The target was a DUF995 domain-containing protein from Pseudomonadota.

Target sequence: MYKALYACLMTLTISTVANAADFTKADLCKAAIAVEMGREVKTMKAGKPLGGDATISYVRADDKKSFRYKCRIEGDSIVWATYFDDEGRWGRWRNSYAEGDAKTTYEAEGNRLTINNDQVGQQSFLKSDF

Starting minibinder sequence: DKEREKKLAKIFFKKLGEFIKKIFELKKSGVKKKIVKKLAAIVFLIFKELIIKNPVKALEDLEQYKEKVQEELEKN

All structures and binding effects described here were computed, and only experiments could confirm them.

The first candidate, K15->I with E60->K, was predicted to bind more weakly than the starting design. Binder K15, in helix 1, had formed a salt bridge with target E36. Binder E60, in helix 3, had paired with target R39 and R60, hydrogen-bonded to Y58 and rested against M37 and F67. The variant could not be placed reliably, but a lysine facing two arginines probably turned attraction into repulsion.

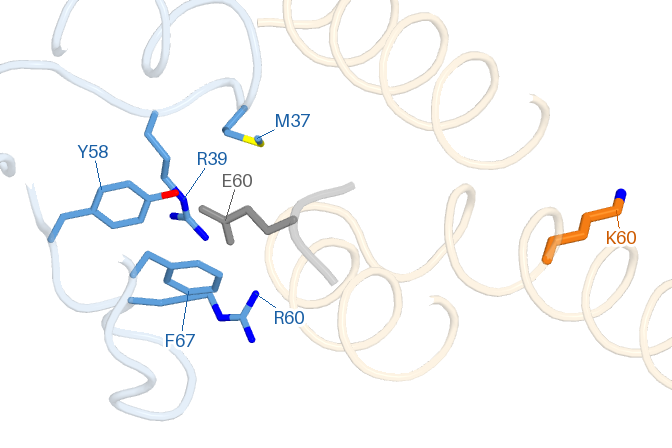
E60->K overlaid on the earlier pose, with the old side chain in gray, the new one in orange and target M37, R39, Y58, R60 and F67 in blue. Only one of the repeated predictions is pictured each time, with dashes for its possible hydrogen bonds; only those that persist from model to model count as bonds in the text.

Combining L8->I with E67->K gave a poorer predicted binder. L8, in helix 1, had touched target G38, while E67, in helix 3, had lain against target F84 and formed salt bridges with R92 and R94. No dependable pose emerged, so repulsion from those arginines was only a likely explanation. The starting sequence remained the working design.

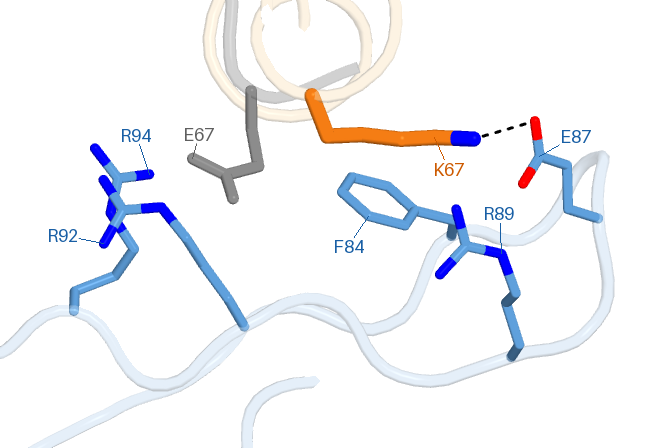
E67->K near target F84, R89, R92 and R94.

With K32->E in a loop and A41->K in helix 2, the next candidate was predicted to bind much more tightly. Neither position held a stable target contact before or after. Elsewhere, binder E63 and E67 gained packing against target W80 and G91, respectively, while binder N54 and V56 lost contacts and K57 no longer sat near target R60. These shifts did not clearly explain so large a gain. Both substitutions entered the working design.

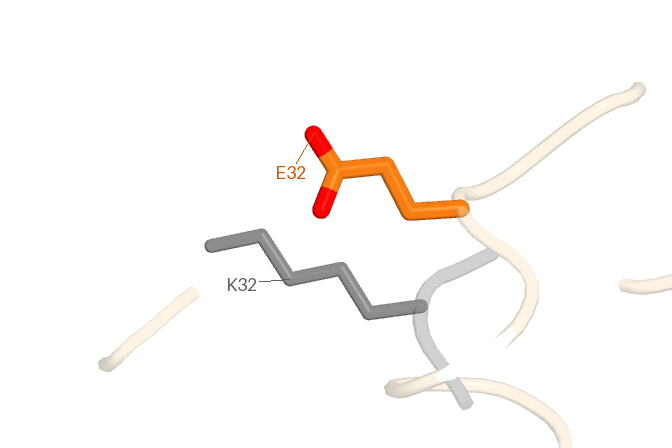
K32->E, with the old binder overlaid on the new pose and no target residue near enough to draw.

R4->H together with E60->W made a far poorer predicted binder. R4, in helix 1, had only grazed the target, whereas E60 had bonded to target R39, Y58 and R60. Tryptophan removed the charge and added bulk, which plausibly did the damage, although there was no trustworthy pose to inspect.

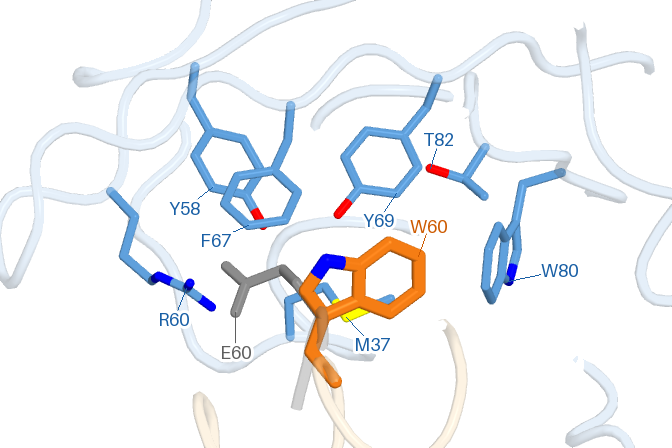
E60->W among target M37, Y58, R60 and F67.

The candidate carrying E60->K and Q64->V was predicted to bind far more weakly. Besides reversing the charge at binder position 60, it removed a helix 3 glutamine that had hydrogen-bonded to target T82 and leaned on F84. A valine side chain cannot make that bond. The binding geometry was uncertain, and the two effects could not be separated.

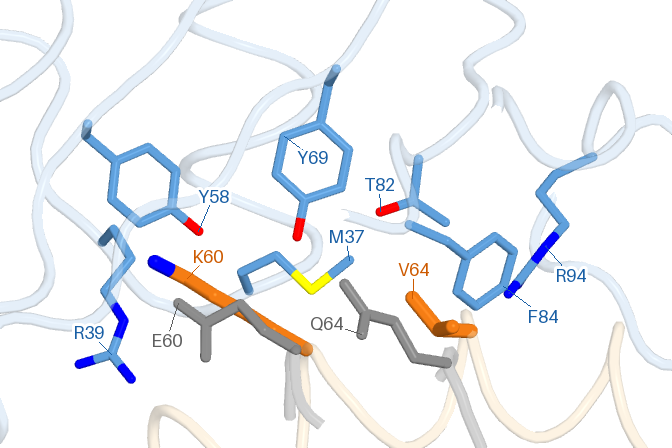
E60->K and Q64->V overlaid on the earlier pose, near target R39, Y58, T82 and F84.

The combination of I42->N, K57->Y and A58->L produced a much better predicted binder and became the working design. In helix 3, K57 had lacked a lasting contact, but Y57 lay against target D62 and made a backbone hydrogen bond to target R60. Binder position 42, in helix 2, still had no stable contact, and position 58 remained marginal. Binder E67 also gained a salt bridge with target R92. The new contacts, or the removal of a positive charge near target R39 and R60, may have helped, but no substitution was tested alone.

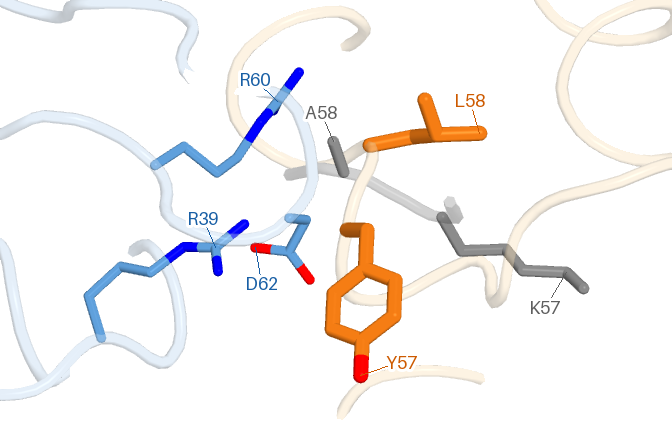
K57->Y and A58->L beside target R39, R60 and D62.

Next came Y57->D with Q64->K, and this candidate was predicted to bind more tightly. D57 kept the backbone hydrogen bond and added a salt bridge with target R39, although it sat near the like-charged target D62. K64 traded the hydrogen bond to target T82 for one to the backbone of Y83, and lay against target F67 and F84. The new charge pair at position 57 was a plausible contributor. Both substitutions were carried forward.

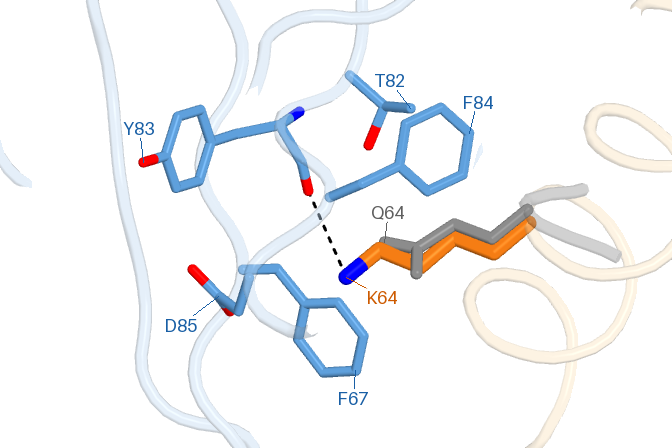
Q64->K near target F67, T82, Y83 and F84.

Introducing R4->M and L8->N left predicted binding about the same. Binder R4 had hydrogen-bonded to target Q123 and L8 had touched target V120, and neither replacement kept a regular partner. These helix 1 contacts were either dispensable or offset by gains elsewhere, including a salt bridge from binder K53 to target D62. The substitutions were not kept.

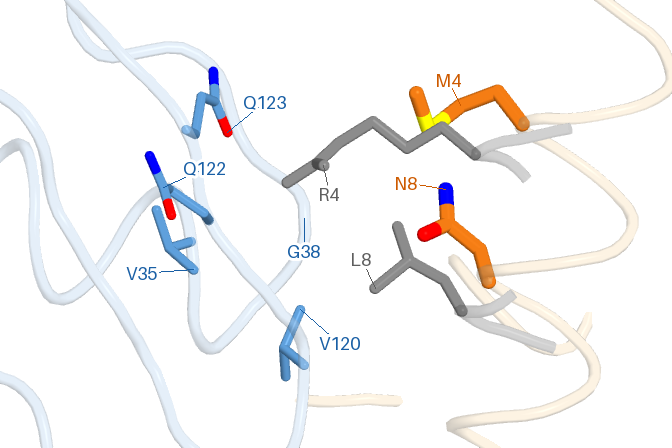
R4->M and L8->N near target G38, V120 and Q123.

A far poorer predicted binder resulted from K7->M with D57->R. K7, in helix 1, had hydrogen-bonded to the backbone of target V120, which methionine merely brushed. R57 gained a salt bridge with target D62, but replaced the attraction to target R39 with a like-charge encounter. This suggested that complementing R39 mattered more than complementing D62, though the loss at binder position 7 may also have counted.

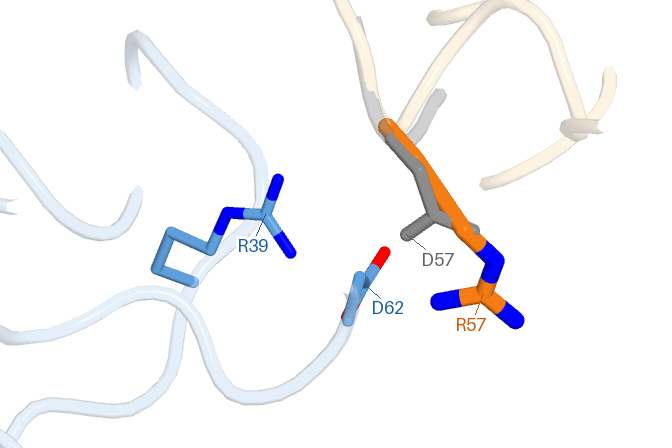
D57->R with target R39 and D62.

The candidate with K64->Q and E67->D was predicted to bind more tightly and became the working design. The restored glutamine regained its hydrogen bond to target T82. D67, one methylene shorter than glutamate, retained the salt bridges with target R92 and R94 and the packing against F84. Binder K22 also reached the backbone of target E99, and binder K53 paired with target D62. The shorter acid may have seated the helix better, but its effect was not isolated.

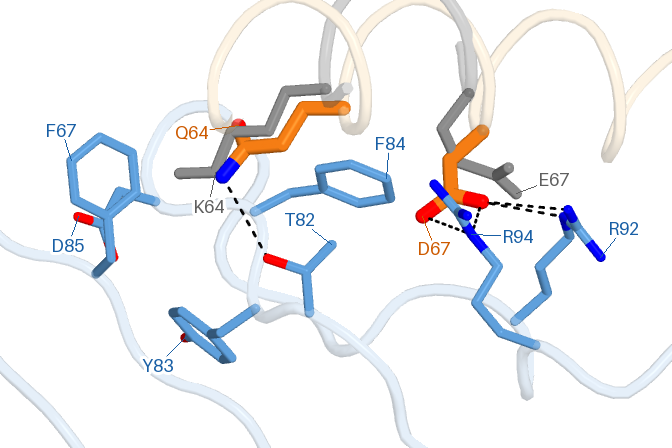
K64->Q and E67->D near target T82, F84, R92 and R94.

Predicted binding was essentially unchanged by E63->F with Q64->A. In helix 3, E63 had formed a salt bridge with target R94 while lying close to the like-charged E36. F63 instead nestled against target E36, M37, W80 and R94. A64 still touched target F84 but lost the bond to T82. Added packing may have balanced the lost polar contacts, and the working design stayed as it was.

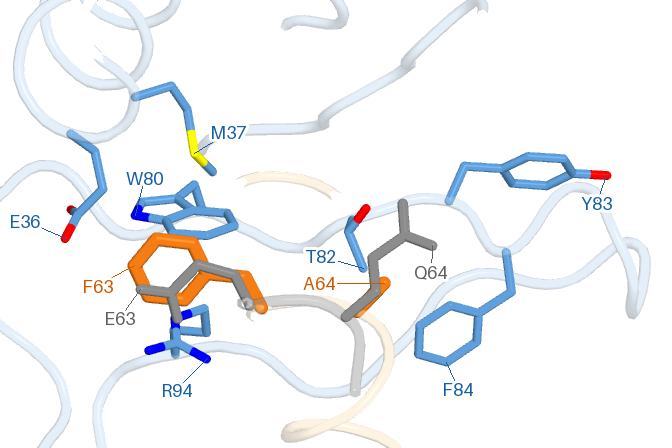
E63->F and Q64->A among target M37, W80, T82, F84 and R94.

K7->R paired with E63->D was predicted to bind about as tightly as the working design. R7 lost the hydrogen bond to the backbone of target V120. D63 preserved the contact with target M37 and the salt bridge with R94, and no longer crowded target E36. A shorter acid thus seemed tolerable here, but neither substitution was adopted.

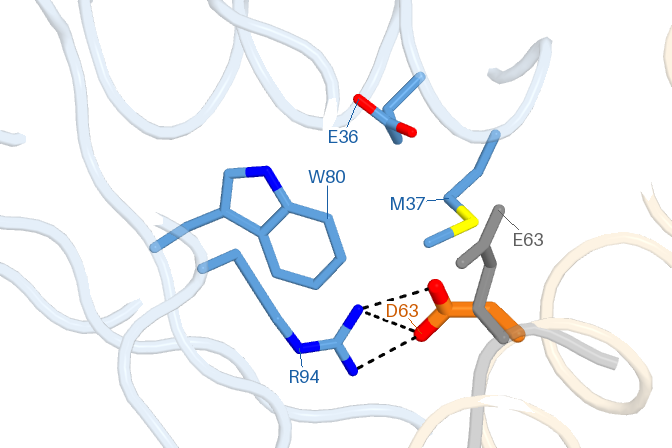
E63->D near target E36, M37, W80 and R94.

Two charge reversals, K53->E and D57->K, yielded a much poorer predicted binder. K53, in a loop, had formed salt bridges with target D62 and D63, and glutamate held neither. K57 only skimmed target R39, losing the aspartate's salt bridge and its backbone bond to target R60. Each reversal appeared to put a charge beside its own kind.

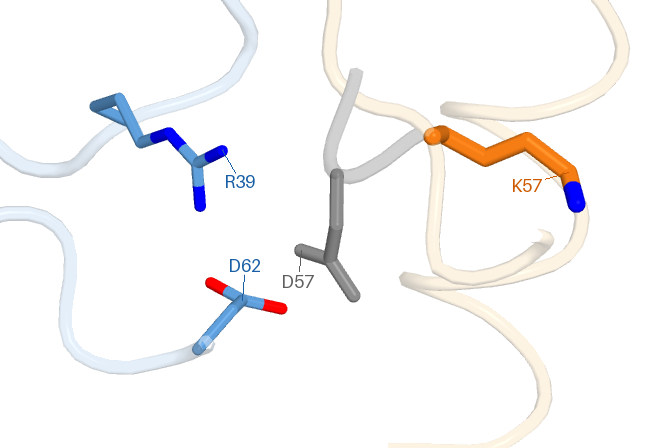
D57->K beside target R39 and D62.

With K15->M and D61->R, the binder was predicted to bind far more weakly. M15 gave up a salt bridge with target E36 and a hydrogen bond to Q119. D61, in helix 3, had paired with target R60 and K65, whereas arginine lost both pairings and brought a positive charge near K65. Either loss could have contributed.

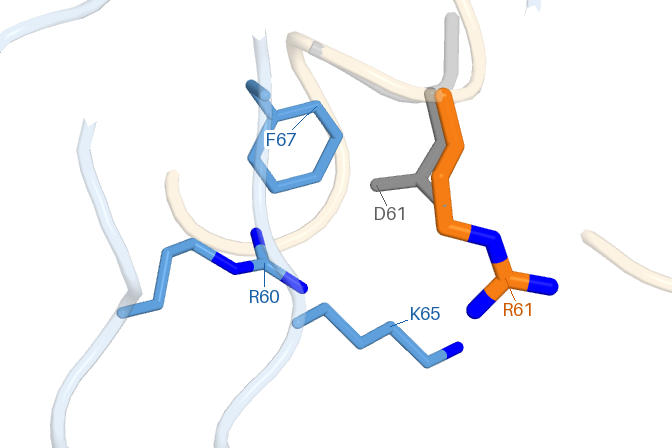
D61->R near target R60, K65 and F67.

The candidate combining K22->Y, E63->W and D67->E was a much poorer predicted binder. Y22, in helix 1, lost the hydrogen bond to the backbone of target E99. W63 rested on target M37 and R94 without a salt bridge, and E67 kept its salt bridge with target R94 but not with R92. Since an aromatic residue at 63 and glutamate at 67 had each been accommodated before, tryptophan's greater bulk, the loss at 22 or the combination may have been responsible.

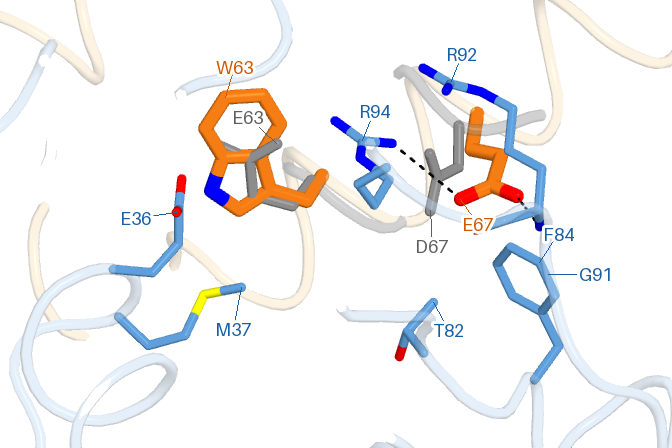
E63->W and D67->E among target M37, F84, R92 and R94.

After D57->N and E60->P, predicted binding was far weaker. N57 still hydrogen-bonded to target R39, but without a charge pair. P60 touched target M37 and F67 yet lost the glutamate's bonds to R39, Y58 and R60. Proline also tends to disrupt helices. The binder shifted on the target, shedding helix 1 contacts with target V120 and E36, while binder K37 and K41 met target E99.

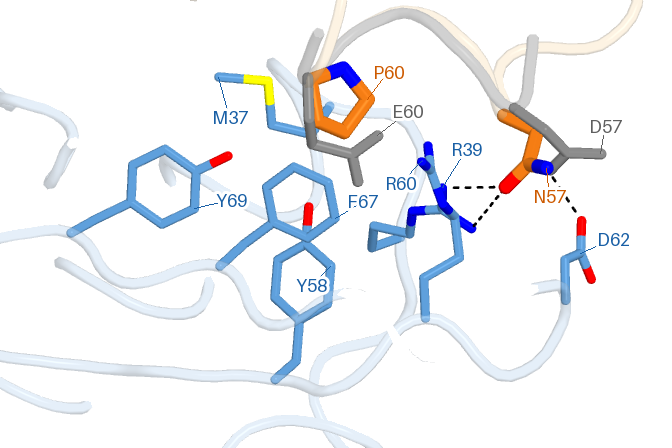
D57->N and E60->P near target M37, R39, Y58, R60 and D62.

The candidate bearing L59->N, E60->W and E74->W, all in helix 3, was predicted to bind much more weakly. L59 had supplied hydrophobic contact with target M37, E60 had engaged target R39 and R60, and E74 had paired with target R92. No reliable complex was obtained, but losing two acids that faced arginines was a likely cause.

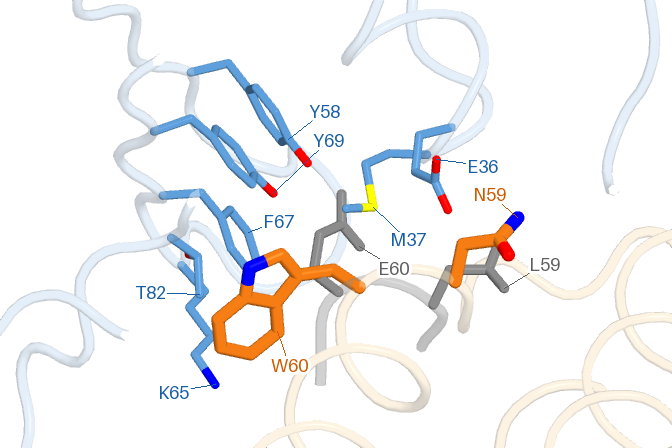
L59->N and E60->W near target E36, M37, Y58 and F67.

The best design overall was the working design established by K64->Q and E67->D, a far better predicted binder than the start, with a confidently modelled interface. Its net substitutions were K32->E, A41->K, I42->N, K57->D, A58->L and E67->D.

Final sequence: DKEREKKLAKIFFKKLGEFIKKIFELKKSGVEKKIVKKLAKNVFLIFKELIIKNPVDLLEDLEQYKDKVQEELEKN

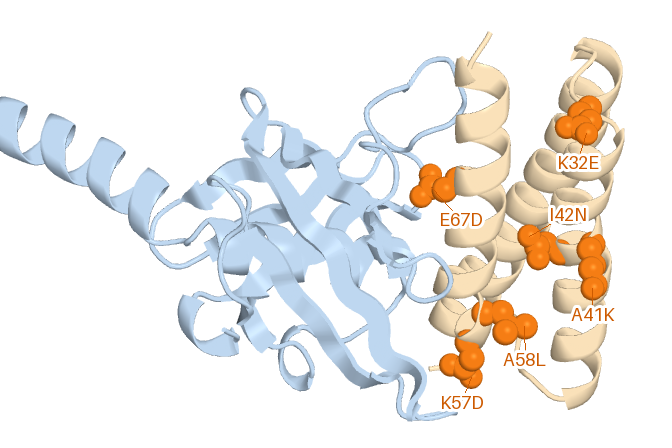
The final complex, with the target in pale blue, the binder in pale orange and side chains that differ from the start as orange spheres.

The predictions favored an acidic face on binder helix 3, matched to the target's basic residues. Binder D57, E60 and D61 served the patch formed by target R39, R60 and K65, while binder E63, D67, E71 and E74 served target R89, R92 and R94. Every candidate that replaced E60 fared worse, although each carried other substitutions too. Position 63 was more forgiving, accepting aspartate or phenylalanine in the combinations tried. Between the patches, the best design placed hydrophobic L59 on target M37, and Q64 where it could hydrogen-bond to target T82 and touch F84.

Positive charge belonged opposite the target's acids, with binder K15 at target E36, binder K53 at target D62 and D63, and binder K68 at target D86 and E87. Binder positions 4 and 8 seemed to matter little, whereas E32 and K41 were favored as a pair despite lacking stable target contacts. The predictions argued against positive side chains at binder positions 57, 60, 61 and 67, against tryptophan or proline at 60, and against combinations that removed the lysine at 15 or 53.